Target, a DUF2470 domain-containing protein from Cyanophyceae (possibly one domain of it): MSEPITTTISDRICKHMNEDHSEAIVLYAKVFGNTPEAETAQMINIDPEGMNLSVQIKGETIPIRVTFDHPLKDAEDAHHTLIDMVKQARKS
Starting binder, a nanobody (VHH) of 114 residues: QVQLVESGGGLVQAGGSLRLSCAASGSLRGVLSMGWYRQAPGKQRELVAAILLFDLIKYADSVKGRFTLSRDNAKNTVYLQMNSLKPEDTAVYYCNVEKPRTYWGQGTQVTVSS

The predicted pose of the binder on its target:
């Protein structure tokens, strides 16, 4: 069963993405956040409309908002959406 | 690169159990999904069970309550515990990993006799 994007689910998603997929977060910032100089990034929270990133460039931290192309229905939608975005950003 | 080797298939009577194993010979760090699909003769390959992002586990409706998906990160191995097997579970079972490329094992045959 998939859960709506509550604050608790947002924290779980961010923890997982920050721990295991940090390279993907940098790509989200670079490609969808139009921040090609991004060096590191963290996912701070996610909601149905988008995600807020903390991005580091040459020692400075800036906030970047990335919006999704559709409102996320639940955590499973977040799974598919984040995977689609990283695949798109890598331009295989 | 990830290489996947399935084992644990075989012939079993209806009502019996089997445990499938999928050993990965490559890092599973950062995988997007991992799990099992199956294909019966004349049918399309269908999802059986998968571990998705954020520890979400999805099961096909036909196997819920009977099959349990788990993994052992120390051994880079995914397990499918199949209980209360039925003849309609007969198929070739394939291990699948997405990272972000899709990797498939060669498949292991499960045959459930009535």
């Amino acid at each position: 069963m998939s859960e709506p994007i509550t604050t608790t689910i947002s924290d779980r998603i961010c923890k997982h993405m920050n721990e295991d997929h940090s390279e993907a977060i940098v790509l989200y910032a670079k490609v969808f956040g139009n921040t090609p100089e991004a060096e590191t990034a963290q996912m701070i929270n996610i909601d149905p409309e988008g995600m807020n990133l903390s991005v580091q460039i040459k020692g400075e931290t800036i906030p970047i908002r990335v919006t999704f192309d559709h409102p996320l229905k639940d955590a499973e939608d977040a799974h598919h959406t984040l995977i689609d975005m990283v695949k798109q950003a890598r331009k295989s | 690169q990830v290489q996947l080797v399935e084992s644990g298939g075989g012939l079993v009577q209806a009502g019996g159990s089997l445990r499938l194993s999928c050993a990965a010979s490559g890092s599973l760090r950062g995988v997007l999904s991992m799990g099992w699909y199956r294909q019966a003769p004349g049918k399309q390959r269908e999802l059986v069970a998968a571990i998705l992002l954020f520890d979400l586990i999805k099961y096909a409706d036909s196997v819920k309550g009977r099959f349990t998906l788990s993994r052992d990160n120390a051994k880079n191995t995914v397990y499918l515990q199949m209980n209360s097997l039925k003849p309609e579970d007969t198929a070739v079972y394939y291990c699948n990993v997405e990272k972000p490329r899709t990797y498939w094992g060669q498949g292991t045959q499960v045959t459930v006799s009535s």

Residues were numbered sequentially along each chain as shown, not by an antibody scheme. Structures and outcomes alike were computed, each effect being judged from how a structure prediction model scored the interface; nothing was measured, and whether any of these designs really binds is unknown.

The site on the target was almost entirely helical. It combined nonpolar side chains (Ile13, Met17, Leu27, Leu82, Ile83, Val86) with histidines (His16, His21, His79), acids (Glu23, Glu76) and bases (Arg12, Lys87, Arg90). In the starting model, CDR2 of the binder supplied most of the contacts: Leu52, Leu53, Phe54 and Leu56 lay against the target, and Lys58 formed a salt bridge with the target's Glu76. Leu32 in CDR1 touched Ile83, and Glu98 in CDR3 paired with Lys87. This starting binder was the first template.

The first mutant carried Leu56Phe in CDR2, where the leucine had rested against the target's Ala75. It ranked lower than the template, which was kept. The model gave no reliable placement for Phe56, so the contacts do not explain the loss; the greater bulk of the ring may have suited the small alanine poorly.

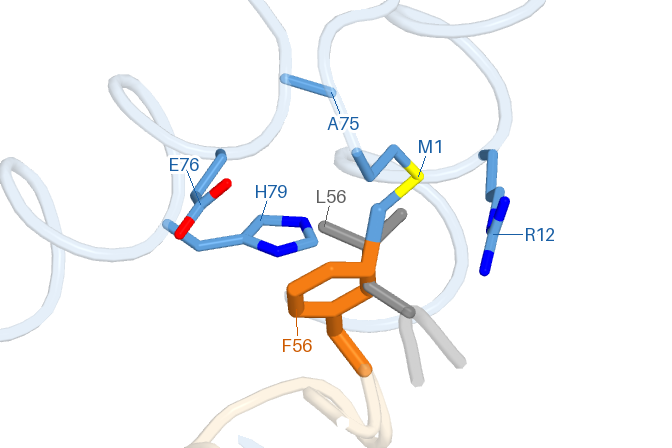
Leu56Phe, with the old side chain in gray, the new one in orange and the target's Met1, Arg12, Ala75, Glu76 and His79 in blue. In every panel, a dashed line is a polar contact in that particular model; the discussion ignores those that don't recur across predictions.

The next substitution was Phe54Met, also in CDR2. Phe54 had lain among the target's Ile13, His16, Met17, Ala78, His79 and Leu82, while its backbone hydrogen-bonded to Arg12. The mutant was predicted to bind worse, and the template stood. Met54 was not placed with confidence; a plausible reason is the loss of an aromatic ring from a mixed nonpolar and histidine surface.

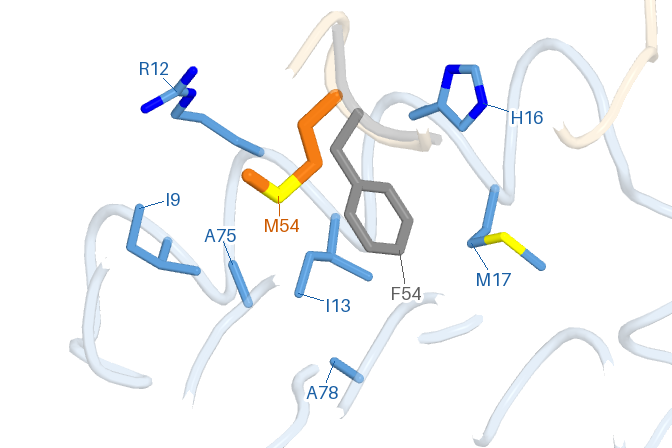
Phe54Met beside the target's Ile9, Arg12, Ile13, His16, Met17, Ala75 and Ala78.

Leu53His changed the neighboring CDR2 residue. Leu53 had touched the target's His16, His21, His79 and Ile83, and its backbone had hydrogen-bonded to His79. A predicted loss followed, leaving the template unchanged. The new side chain had no dependable position, but a polar histidine probably served less well than a nonpolar chain here, where the target already presented three histidines.

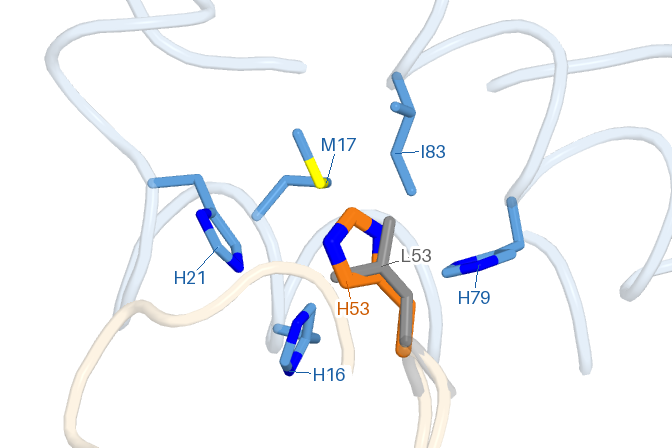
Leu53His beside the target's His16, Met17, His21, His79 and Ile83.

A double mutant, Leu32Thr + Leu53Phe, altered CDR1 and CDR2 together. Leu32 had touched the target's Ile83, and Leu53 had the contacts just described. This mutant ranked lower, and the template was retained. Neither new residue was modelled reliably. Threonine offered less nonpolar surface and phenylalanine a rigid ring, but the two effects cannot be separated.

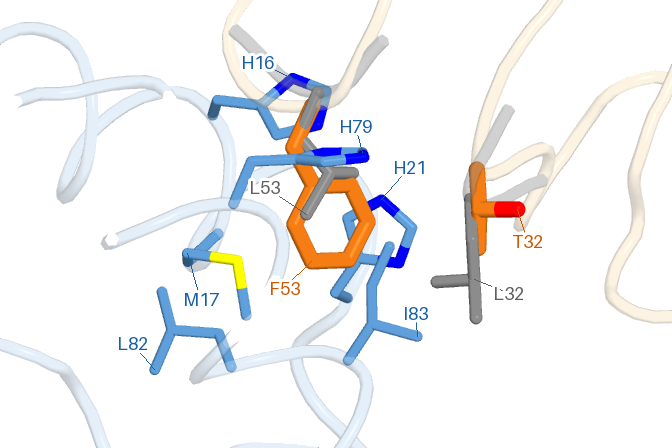
Leu32Thr and Leu53Phe beside the target's His16, Met17, His21, His79, Leu82 and Ile83.

Lys99Gly + Arg101Tyr altered two CDR3 residues, neither of which had held a steady contact with the target. The mutant ranked higher than the template and replaced it. Tyr101 now lay against the target's Arg90, while Gly99 only grazed Ile83, Val86 and Lys87. In CDR1, Arg29 gained a salt bridge with Glu23, and Leu32 reached His21. Removing two positive charges near the target's basic Lys87 and Arg90 may have helped, though the pair did not show which substitution mattered.

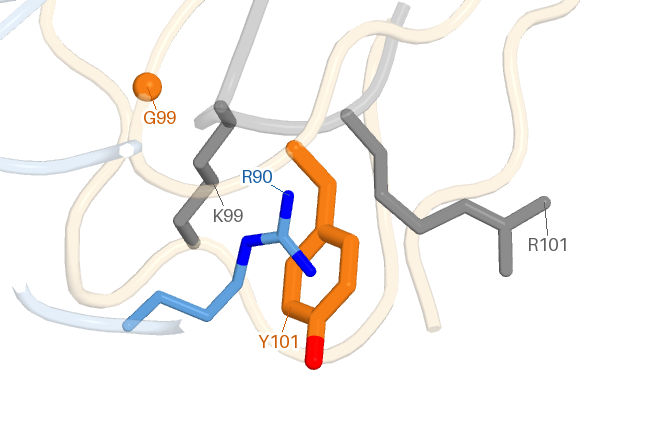
Lys99Gly and Arg101Tyr, with the target's Arg90.

Leu53Val was then tried on this new template, in which Leu53 touched the target's His16, Met17, His21, His79 and Leu82 and kept its backbone hydrogen bond to His79. The mutant ranked level with the template, which was not replaced. Val53 touched only His79, but its backbone hydrogen-bonded to both His16 and His79. The added backbone bond may have offset the smaller nonpolar surface.

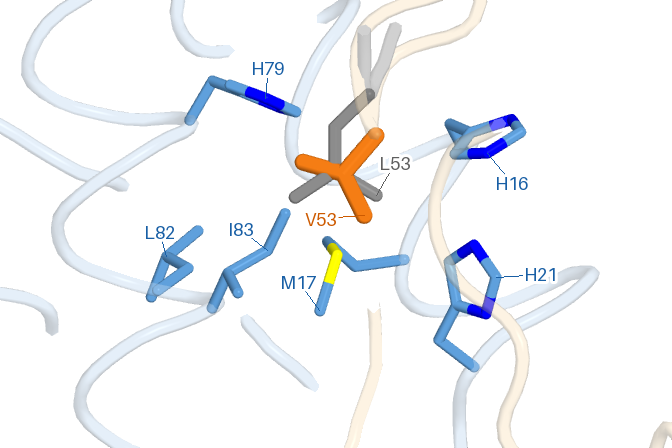
Leu53Val beside the target's His16, Met17, His21, His79, Leu82 and Ile83.

Ser33Asn + Phe54Tyr paired a CDR1 change with one in CDR2. Ser33 had made only slight contact with the target's His79 and Ile83; Phe54 still had its broad contacts and its backbone bond to Arg12. The double mutant was predicted to bind worse and was set aside. Asn33 gained a hydrogen bond to His79, but Tyr54 touched only Ile13 and Ala75, keeping the bond to Arg12. The added hydroxyl may have suited this largely nonpolar spot poorly, although the substitutions were not tested apart.

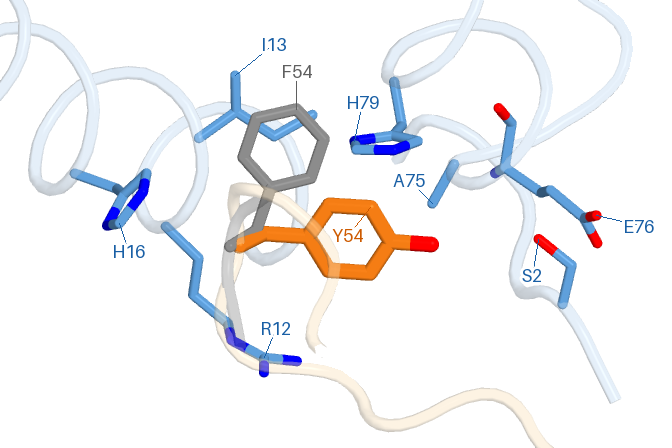
Phe54Tyr, from the mutant that also carried Ser33Asn, beside the target's Ser2, Arg12, Ile13, His16, Ala75, Glu76 and His79.

Tyr101Arg put arginine back at position 101 in CDR3 while leaving Gly99 in place. Tyr101 had lain against the target's Arg90. The mutant ranked lower, so the template kept its tyrosine. Arg101 still touched Arg90, but like charges now sat close together, a likely source of the loss. With glycine at 99, tyrosine was thus favored over arginine at 101.

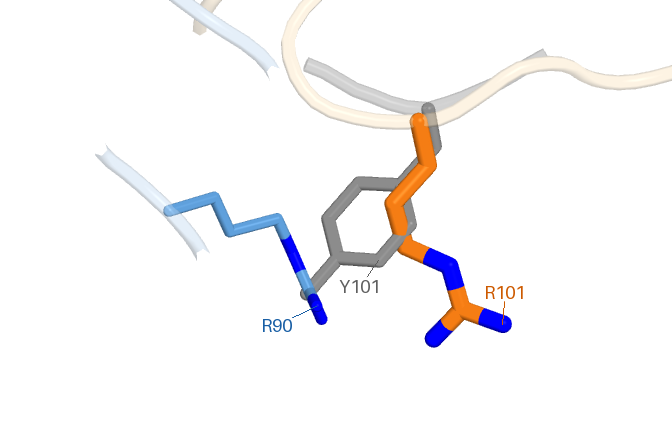
Tyr101Arg beside the target's Arg90.

Pro100Val addressed the residue between those two. Pro100 had touched the target's Val86 and Arg90, and its backbone had hydrogen-bonded to Arg90. A predicted loss resulted, and the template was unchanged. Val100 had no trustworthy placement, so the contacts offer no firm explanation; valine brought no aromatic surface to set against Arg90.

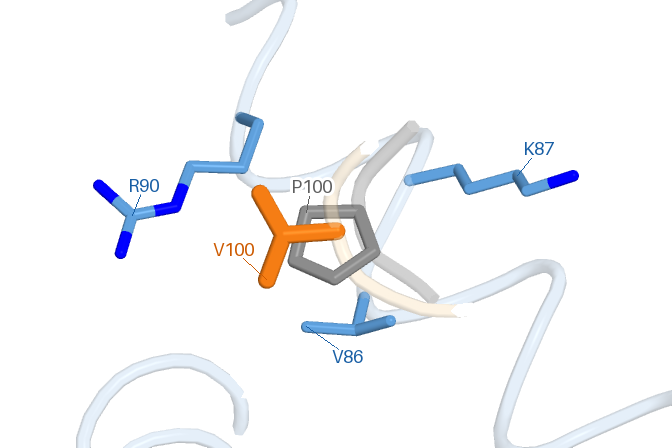
Pro100Val beside the target's Val86, Lys87 and Arg90.

Leu53Met returned to the center of CDR2, where Leu53 touched the target's His16, Met17, His21, His79 and Leu82. This mutant was predicted to bind better and became the template. Met53 touched His16, Met17 and His79 and kept the backbone bond to His79. Its listed contacts were fewer, so they do not account for the gain; a flexible, nonpolar chain may simply have fitted this surface well.

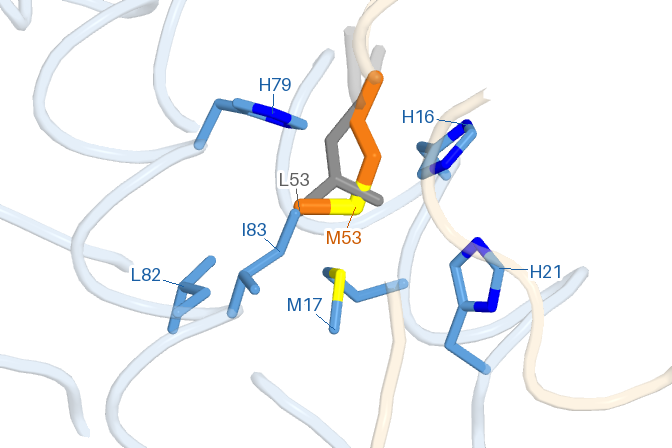
Leu53Met beside the target's His16, Met17, His21, His79, Leu82 and Ile83.

Lys58Gly removed the side chain at the end of CDR2 that had touched the target's Glu76 and formed a salt bridge with it. The predicted loss was large, and the template was kept. Gly58 was not confidently positioned, but glycine has no charge with which to answer Glu76, which probably explains much of the drop.

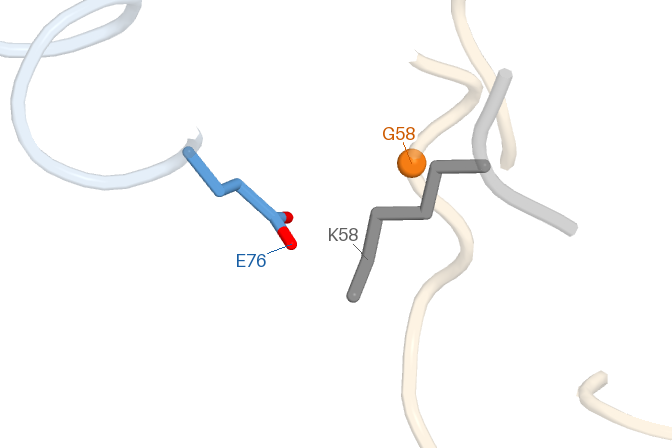
Lys58Gly beside the target's Glu76.

Leu52Arg, also in CDR2, replaced a leucine that had touched the target's Glu76 and His79. The mutant ranked far lower, and the template stood. No confident position was found for Arg52. Opposite charge near Glu76 evidently did not rescue it in the prediction; a charged chain may have been a poor exchange for nonpolar surface at this position.

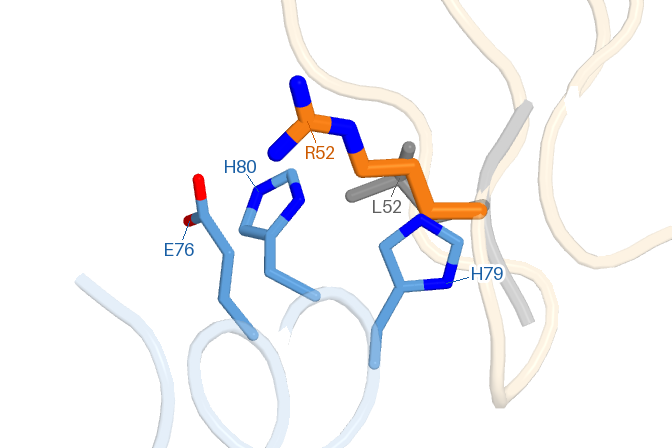
Leu52Arg, laid onto the earlier design's pose, beside the target's Glu76, His79 and His80.

Thr102Gln lengthened a CDR3 side chain; Thr102 had hydrogen-bonded to the target's Lys87. The mutant was predicted to bind worse and was not carried forward. Gln102 had no steady contact with the target. Met53 gained His21 and Ile83, but Arg29 no longer touched Glu23, Leu32 lost His21, and the backbone bond from Pro100 to Arg90 was absent. Glutamine is also polar, so polarity alone was not enough; its greater length may have been the difficulty.

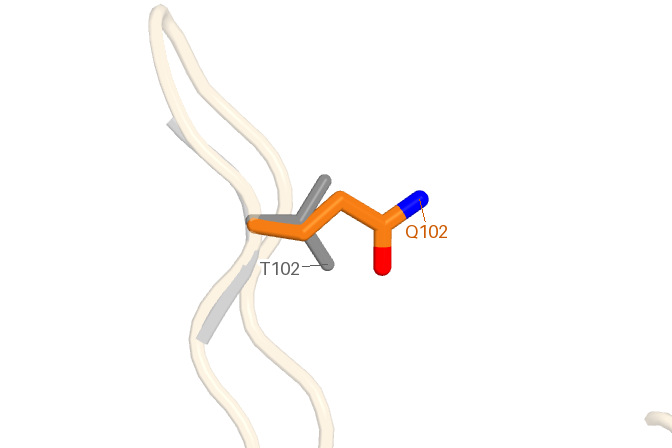
Thr102Gln, with the old binder laid onto the new pose and no target residue close enough to be drawn.

Leu32Tyr changed CDR1, where Leu32 had touched the target's His21 and Ile83. This mutant ranked higher and became the template. Tyr32 kept both neighbors, and Met53 gained contact with the same two residues. The salt bridge from Glu98 to Lys87 and the backbone bond from Pro100 to Arg90 were missing from this model, so the contacts were mixed. An aromatic ring with a polar hydroxyl may have matched a histidine beside a nonpolar isoleucine.

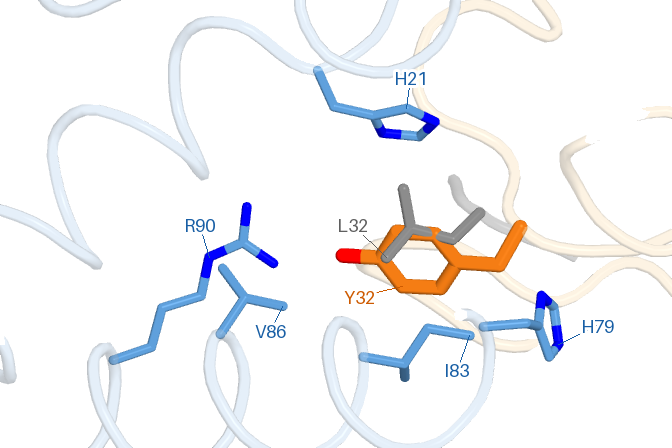
Leu32Tyr beside the target's His21, His79, Ile83, Val86 and Arg90.

Pro100Trp revisited CDR3, where Pro100 now made only slight contact with the target's Arg90. The outcome was a predicted gain, and the mutant became the template. Trp100 lay against Glu23, Ala24, Leu27, Val86 and Arg90, and its backbone hydrogen-bonded to Arg90. Tyr32 also gained Met17, Leu82 and a hydrogen bond to Tyr28. The large aromatic surface of tryptophan probably suited this mix of nonpolar residues and an arginine.

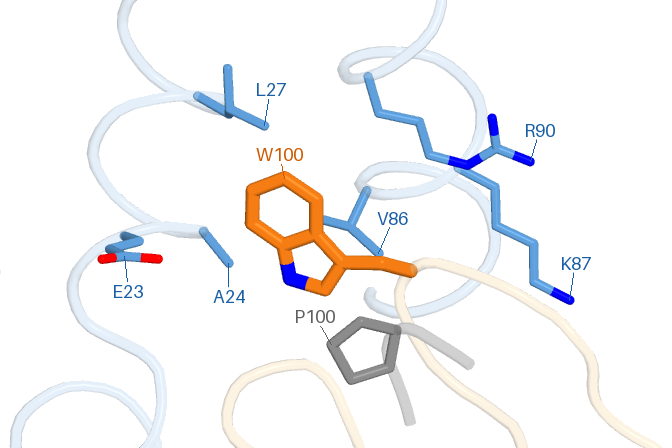
Pro100Trp beside the target's Glu23, Ala24, Leu27, Val86, Lys87 and Arg90.

Tyr32Asp tested CDR1 in that setting. Tyr32 had touched the target's Met17, His21, Leu82, Ile83 and Val86 and hydrogen-bonded to Tyr28. The mutant ranked far lower, leaving the template as it was. Asp32 hydrogen-bonded to His21 and touched Ile83, but the other contacts were gone. A small, negatively charged side chain was likely a poor match for so nonpolar a pocket.

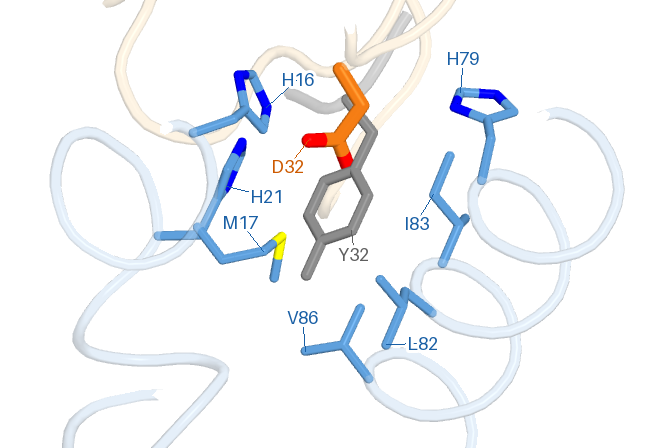
Tyr32Asp beside the target's His16, Met17, His21, His79, Leu82, Ile83 and Val86.

Arg29Gly + Tyr101Pro removed two side chains, one in CDR1 and one in CDR3. Arg29 had formed a salt bridge with the target's Glu23, and Tyr101 had lain against Arg90. A large predicted loss followed, and the template was retained. Neither new residue held a steady contact, and Tyr32 lost Met17, Leu82 and its bond to Tyr28. Loss of charge pairing and of aromatic surface could each have contributed, in unknown shares.

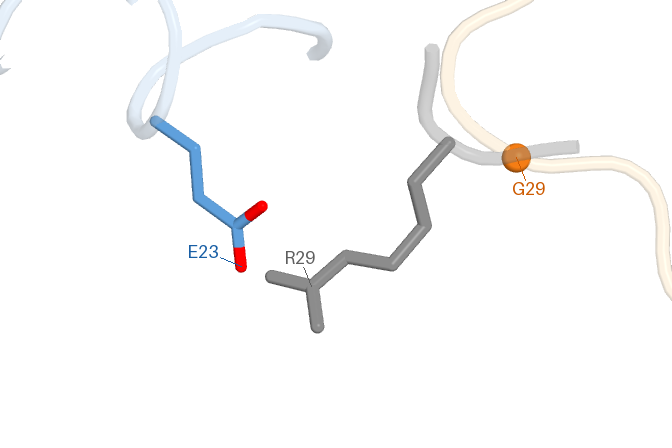
Arg29Gly, from the mutant that also carried Tyr101Pro, beside the target's Glu23.

Tyr32Leu restored the original CDR1 residue in the presence of Trp100, giving up the broad contacts of Tyr32 and its bond to the target's Tyr28. The mutant was predicted to bind worse, and the template stood. Leu32 touched only His21 and Ile83. Leucine is nonpolar but lacks both ring and hydroxyl, which probably explains the drop.

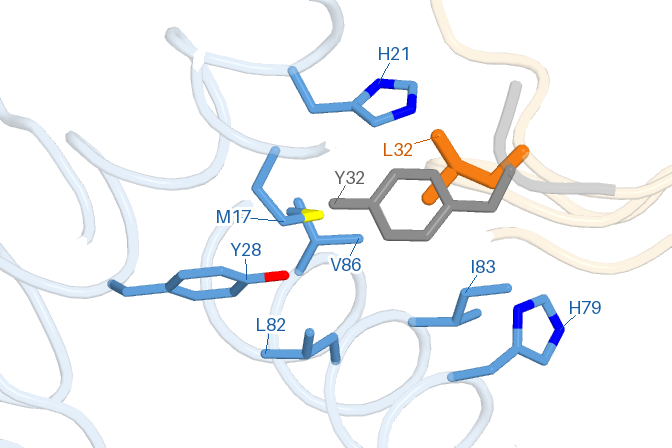
Tyr32Leu beside the target's Met17, His21, Tyr28, His79, Leu82, Ile83 and Val86.

The best design overall was therefore the Pro100Trp mutant, which differed from the starting binder by Leu32Tyr, Leu53Met, Lys99Gly, Pro100Trp and Arg101Tyr. It ranked far higher than the start, and its interface was modelled with confidence.

Final binder: QVQLVESGGGLVQAGGSLRLSCAASGSLRGVYSMGWYRQAPGKQRELVAAILMFDLIKYADSVKGRFTLSRDNAKNTVYLQMNSLKPEDTAVYYCNVEGWYTYWGQGTQVTVSS

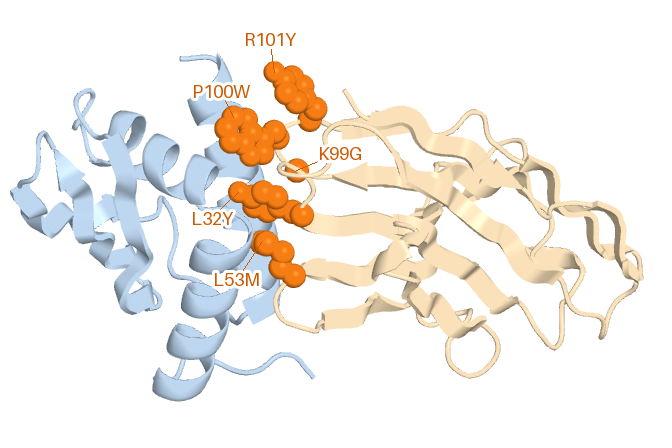
The whole final complex, with the target in pale blue, the binder in pale orange and the side chains that differ from the start as orange spheres.

Taken together, the predictions favored a binder that covered the target's helices with nonpolar and aromatic side chains and placed charges only opposite their partners. In CDR2, position 53 favored flexible, nonpolar methionine; valine matched leucine, and histidine ranked lower. Leucine was preferred to arginine at 52 and to phenylalanine at 56. Phenylalanine at 54 outranked methionine, while tyrosine there was tested only alongside Ser33Asn. Lys58, facing Glu76, was worth keeping.

In CDR1, tyrosine at 32 was favored over leucine and strongly over aspartate. Arg29 paired with Glu23, but its value remained uncertain because it was removed only together with Tyr101. In CDR3, position 100 favored tryptophan, and threonine at 102 was preferred to glutamine. Tyrosine at 101 suited Arg90 better than arginine did, whereas the separate worth of Gly99 was never isolated. The predictions advised against positive charge beside Arg90, negative charge in the pocket around Ile83, and the loss of the lysine that answers Glu76.